# A nanobody against a lipocalin-like protein from Saprospirales

Our target was a lipocalin-like domain-containing protein from Saprospirales.

Target sequence: MIMKYQLILLALIALSSCQKANDKNPMLYGKWQGTEWLIMDKPSDIDASQVHFEFKEEGAYSASFGSQNQSGIWRTDKDKLYTTETGKQEIMVKLLKVDAAVLEFEMNRGGQKEILKLAKQ

Starting nanobody, numbered sequentially along the chain: QVQLVESGGGLVQTGGSLRLSCAASGRTISTYLMGWFRQAPGKEREFVSSINGDGIFKFYANSVKGRFTISRDNAKNTVYLQMNSLKAEDTAVYYCAASDWSPLVLNWGEQFAYWGQGTQVTVSS

Backbone model:
């Protein structure tokens, strides 16, 4: 009886893991620091170097924005990055570029396009 | 959970200045992304400015950049909008808003969860 339920639970966990097999772009793994913040495709006064991200293989992320920190879980689907801060709703950003050295997020604030550029640490 | 009350609106001549305040109660807002929005009669509400919890990241709509300055005093649980060189097109109801799940930046679709009742700013020539 107990073995039967454990096999069902393991099968459900395996199916969930299989459904998420392609849900993490390995190029994101590791630590990133902001380098430039563009608004409407032009340099801004924002000090992007105060932004840090870490994406872990197991699906956890952490970030800092100046003295403010957040952490939670992440996943990708093609050119979209989804993050869920612990206790909050999932959000999405568009990945304009992701390779071994460079990461670029596309954002829109009140109709104004923004790009946050980050470099691998 | 969070209540926001704006003040400092009024009637001012073109070229004049006003300082809006947004006092928060119910919770400390020191980690919240705080924003100002405005709505003129017959128009959609539009973004004006926002500031992250420690004040390092400040954002402005192009139409107000260089004229408006956002700031916060976390000890007073209050956010400010200093509006200089006011124009007729700045006439609107100004709203304070707060977001508790955006550090500032990673969600274009993120909505501010808490809103004040607004304060009227009227700029006359």

All the structures and binding effects here came from computation, not from measurement.

## The aromatic face of CDR2

Predicted binding deteriorated sharply with the first candidate, S50I and F57N. Binder S50 had only grazed target R109, but F57 had nestled among target W37, I46, Q50, V51 and F65. A small, polar asparagine probably suited that largely greasy patch poorly, though no reliable pose emerged to show it.

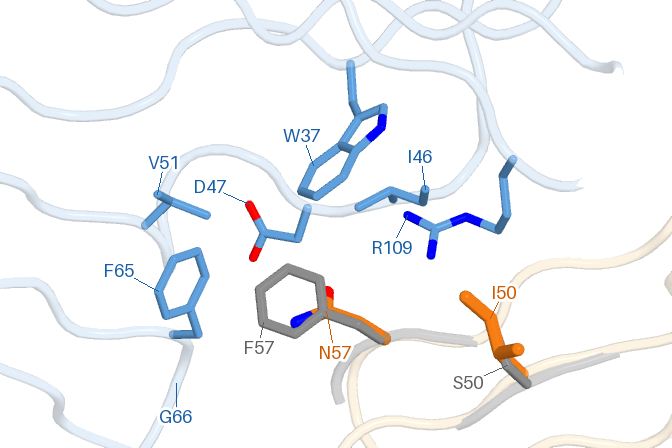
F57N and S50I, laid onto the earlier pose near target W37, I46, F65 and R109, with old side chains gray, new ones orange and target residues blue. The close-ups each come from a single predicted structure, whose polar contacts are dashed; some don't hold up in repeat predictions, and the text doesn't count them.

What about a bigger ring? According to the prediction, F57W with N107L made the binder far worse at holding the target. Again the complex could not be placed with confidence. Tryptophan may have overfilled the phenylalanine's space, but we cannot separate that from the change at binder 107, which had skimmed target I91, M92 and V93.

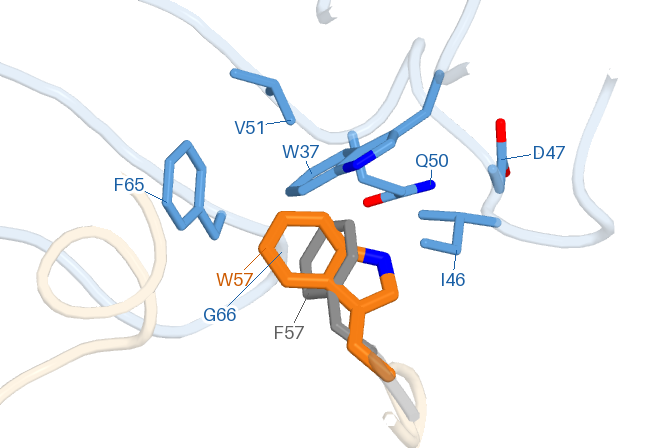
F57W beside target W37, I46, V51 and F65.

## Where CDR2 and CDR3 meet the target

Introduced together, G53A, K58H and W108Y were a large predicted setback. Binder W108 had lain across target V93, E106, M107 and N108; tyrosine merely brushed N108. Binder A53 kept its backbone hydrogen bond to target Q68, but T31 lost its own, and CDR3 lost packing on target W37 and F53. Binder 58 stayed peripheral.

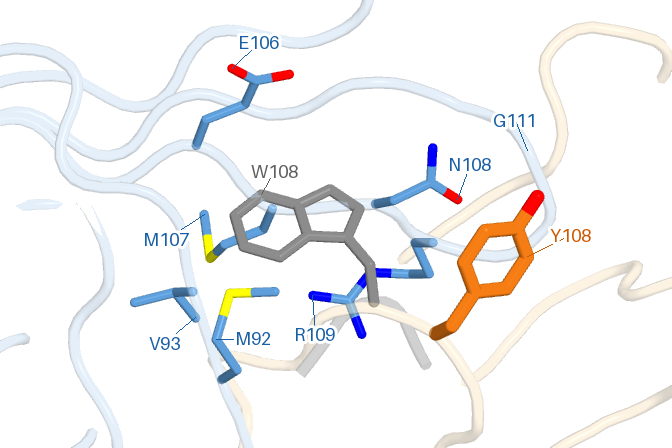
W108Y near target V93, E106, M107 and N108.

For T31H, F59V and L104F, computed binding was lower. Binder 31 kept its backbone bond to target Q68, and 104 still leaned on target W37 and F65. The visible loss was at binder 59, where valine retained target R109 but no longer reached W37 or I46, suggesting that the ring's reach mattered.

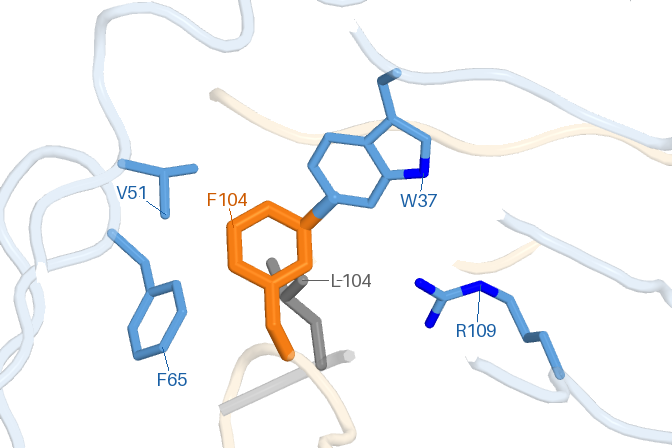
L104F with target W37, V51, F65 and R109.

Modelled binding fell steeply after K58R, F59D and D100P, leaving no trustworthy pose. Binder K58 had scarcely met target I46, but the other mutations put a charge in place of F59's ring and a rigid proline where the backbone had bonded to target K88. Either could have been costly.

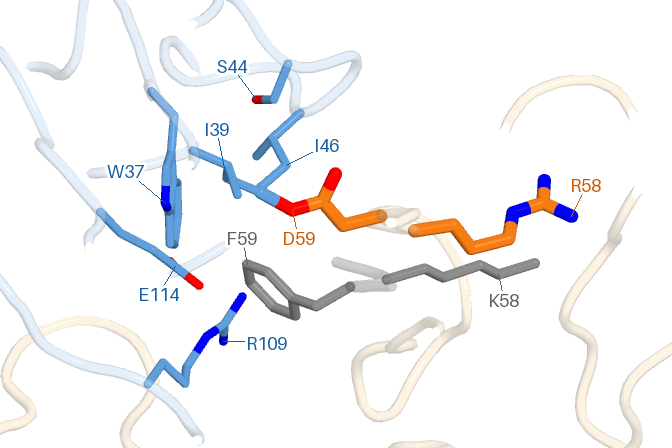
F59D and K58R near target W37, I46 and R109.

The next candidate, F57S, F59L and D100G, was predicted to hold the target far less well, and its placement was uncertain. Notice that both binder rings covering target W37 and I46 went at once. Glycine at 100 may also have loosened the loop beside target K88.

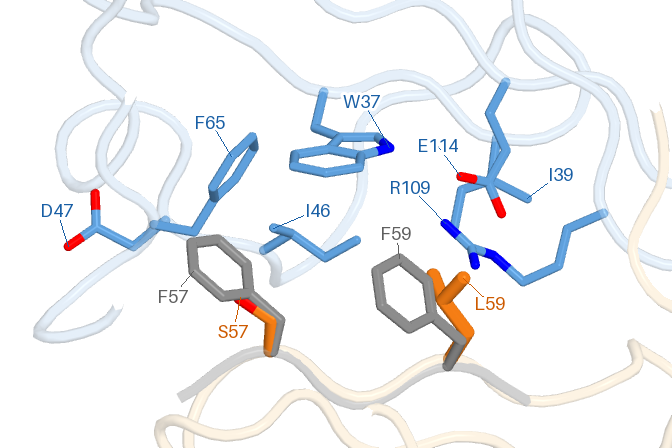
F57S and F59L, laid onto the earlier pose by target W37, I46 and F65.

D54G with L104D was a major setback for predicted binding, again without a dependable pose. Binder D54 had hydrogen-bonded to target S67 and Q68, while L104 had rested on target W37 and F65. Removing a polar side chain and bringing a charge up to aromatic rings were both plausible causes.

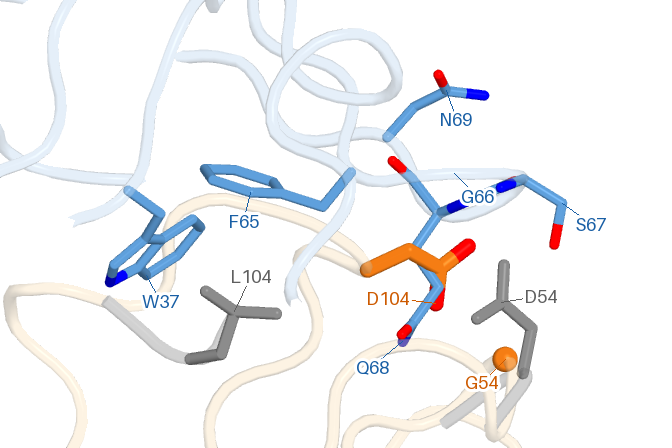
L104D and D54G, laid onto the earlier pose near target W37, F65, S67 and Q68.

With N52L, P103M and W108K, expected binding was much lower. The pose shifted. Binder L52 could not make asparagine's hydrogen bond to target Q68, K108 found no lasting partner, and M103 met target F53 instead of F65. Binder L104 traded target W37 and F65 for F105, so the new packing came at the expense of the old.

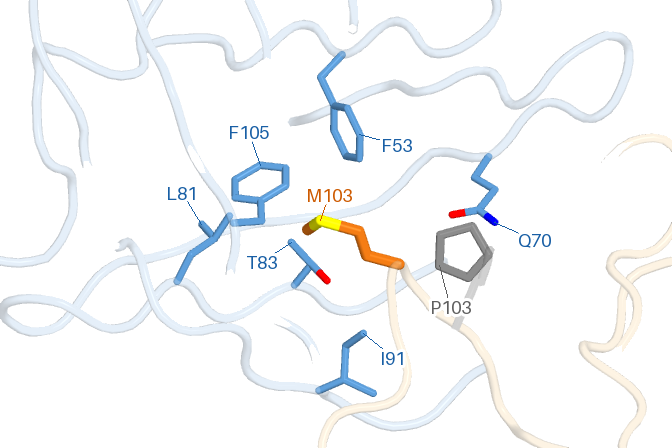
P103M near target F53, I91 and F105, with the old binder laid onto the new pose.

Predicted binding deteriorated badly after F59N and L104H. We had no convincing pose to inspect, but both original side chains had touched target W37, and more polar replacements presumably covered it poorly. The parent sequence was still the starting nanobody.

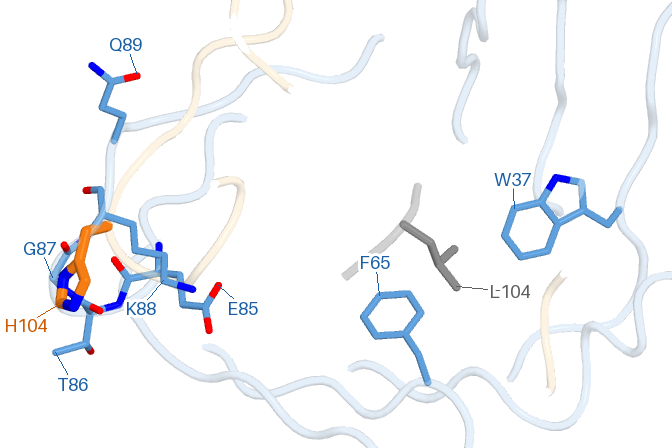
L104H, laid onto the earlier pose with target W37, F65 and K88.

## CDR3 and its surroundings

According to the prediction, N107D and Q111R made the binder better at holding the target. Binder 107, formerly in faint contact with target I91, M92 and V93, now settled against target R109 and formed a salt bridge. Binder R111 hydrogen-bonded to target Q89, where glutamine had had no steady partner. Together these apparently outweighed binder L106 leaving target F53, and this candidate became the parent sequence.

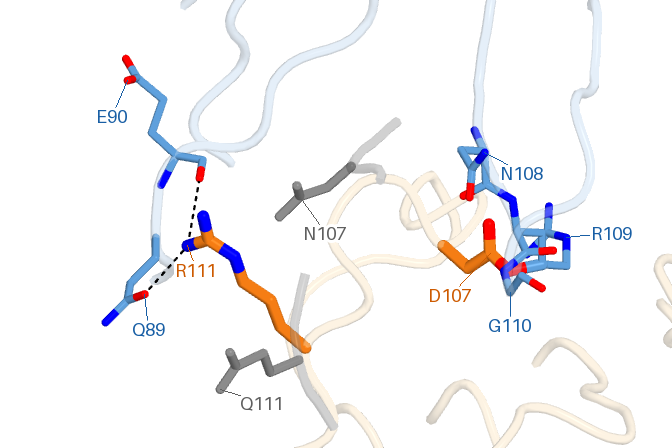
N107D and Q111R near target Q89 and R109, with the old binder laid onto the new pose.

Introduced into that parent sequence, G53K and L106P were a severe predicted setback. Binder 106 stayed marginal, but K53 pressed against target S67 and Q68, and the hydrogen bonds from binder 31, 52 and 53 to Q68 disappeared. New CDR3 contacts with target Q68, M107 and R109 did not appear to compensate.

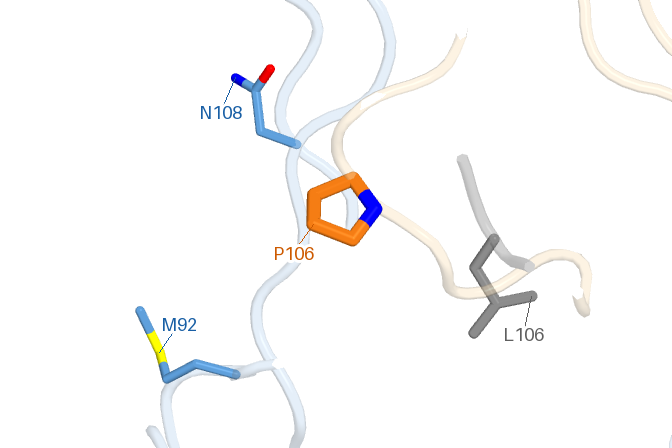
L106P near target M92 and N108, with the old binder laid onto the new pose.

For S102Q and V105W, computed binding was about steady. Binder 102, previously a glancing contact, gained a backbone hydrogen bond to target Q70, and the previously unengaged 105 now lay against target I91 and V93. So extra contacts did not guarantee a gain, and neither mutation was kept.

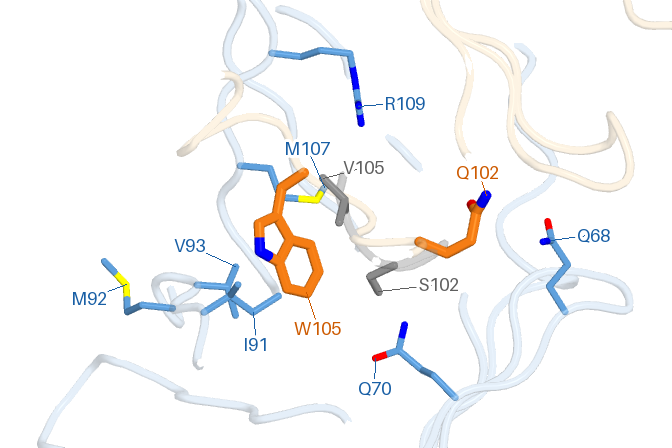
V105W and S102Q near target Q70, I91 and V93, with the old binder laid onto the new pose.

Modelled binding deteriorated after S30G and E110T. Neither binder position touched the target consistently, before or after, so the contacts offered no explanation.

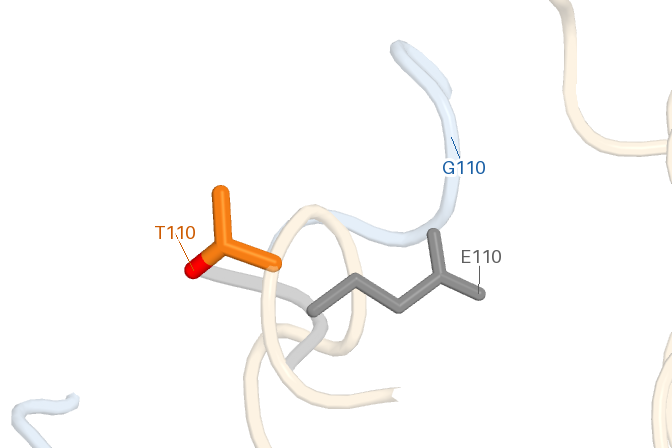
E110T with target G110.

The combination G53P, L106A and A113D was predicted to make the binder much worse at holding the target. Proline, which has no backbone NH, touched target Q68 without glycine's hydrogen bond. Binder T31 also lost its bond to Q68, and D100 its bond to target K88. Binder A106 only grazed target N108, and 113 stayed clear.

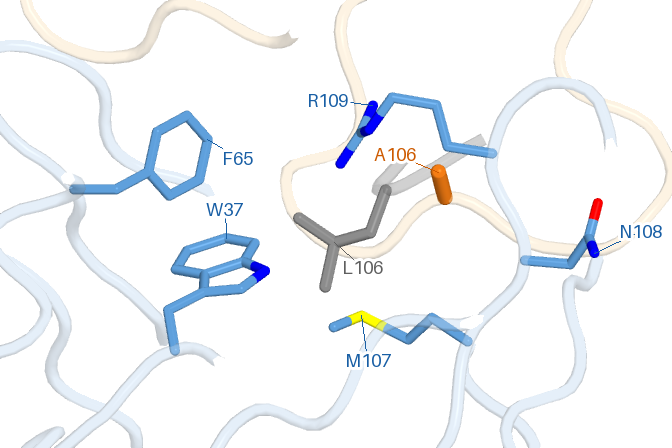
L106A with target M107, N108 and R109.

Combined instead with G109E and F112Y, L106A gave a predicted improvement. Binder L106 had only skirted target M107 and N108; alanine tucked against target I91, although binder F59 lost touch with target E114. Binder 109 and 112 made no steady contact either way and may have acted through loop shape. We cannot credit any one mutation, but all three entered the parent sequence.

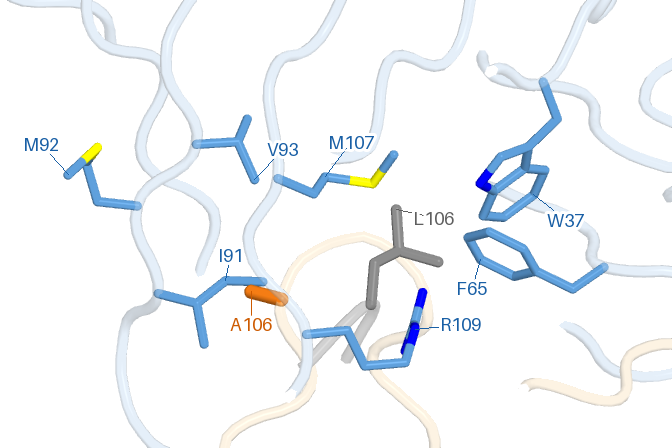
L106A among target I91, M92, V93 and M107.

## Around target Q68 and F65

For L33I, G53P and A113D, expected binding was far lower. Binder I33 and W101 gained contacts with target Q68, but binder 31, 52 and 53 lost their hydrogen bonds to it, while 113 remained out of contact. Every replacement of G53 had now coincided with losing T31's bond, hinting that this corner needed glycine's small size or flexibility.

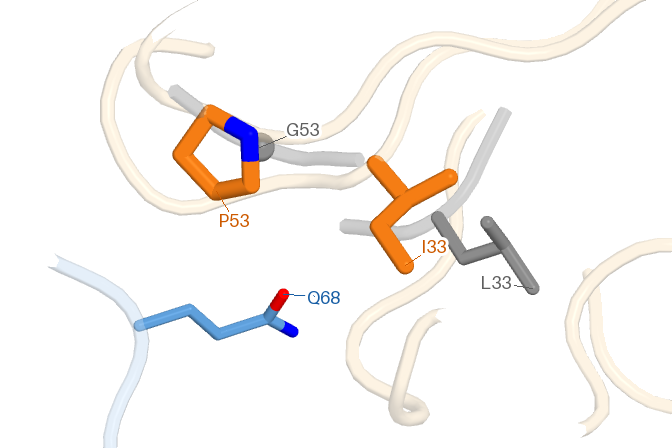
G53P and L33I beside target Q68.

Predicted binding deteriorated after T31V and L104I. Binder 31 lost its backbone bond to target Q68. Isoleucine at 104 kept target F65 and added F53, F105 and M107, but gave up leucine's backbone bond to target R109. Broader packing, including binder D100 on target K88 and S102 on F65, seemingly failed to repay the lost bonds.

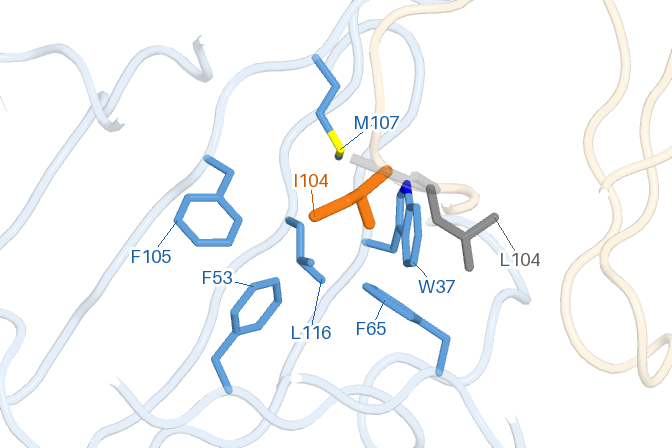
L104I among target F53, F65, F105 and M107.

## What this target asked of a binder

The best design carried L106A, N107D, G109E, Q111R and F112Y. It was predicted to bind far better than the starting nanobody, with a confidently modelled interface.

Final sequence: QVQLVESGGGLVQTGGSLRLSCAASGRTISTYLMGWFRQAPGKEREFVSSINGDGIFKFYANSVKGRFTISRDNAKNTVYLQMNSLKAEDTAVYYCAASDWSPLVADWEERYAYWGQGTQVTVSS

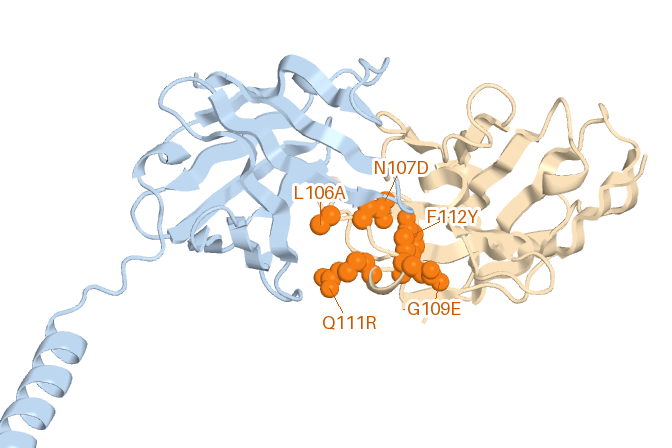
The final complex, with the target pale blue, the binder pale orange and side chains that differ from the start as orange spheres.

So what should we take away? Since mutations always came in groups, these preferences are inferences. The predictions favored phenylalanines at binder 57 and 59 over target W37 and I46, and leucine at 104 against target F65. Beside that hydrophobic core, they favored keeping binder T31, N52 and G53 hydrogen-bonded to target Q68, and D54 to target S67. The framework, never varied at these sites, contributed F47 against target R109 and G110, and backbone bonds from Y60 and N62 to target Q112.

In CDR3, the favored design paired aspartates at 100 and 107 with target K88 and R109. Binder W101 bonded to target E85 and leaned on K88 and I91, V105 met target F65, V93 and M107, and a small A106 sat against target I91.

The predictions argued against replacing either CDR2 phenylalanine, putting a polar side chain at binder 104, adding anything larger than glycine at 53, or trading established hydrogen bonds for more packing. They favored preserving the core and adding complementary polar partners around it.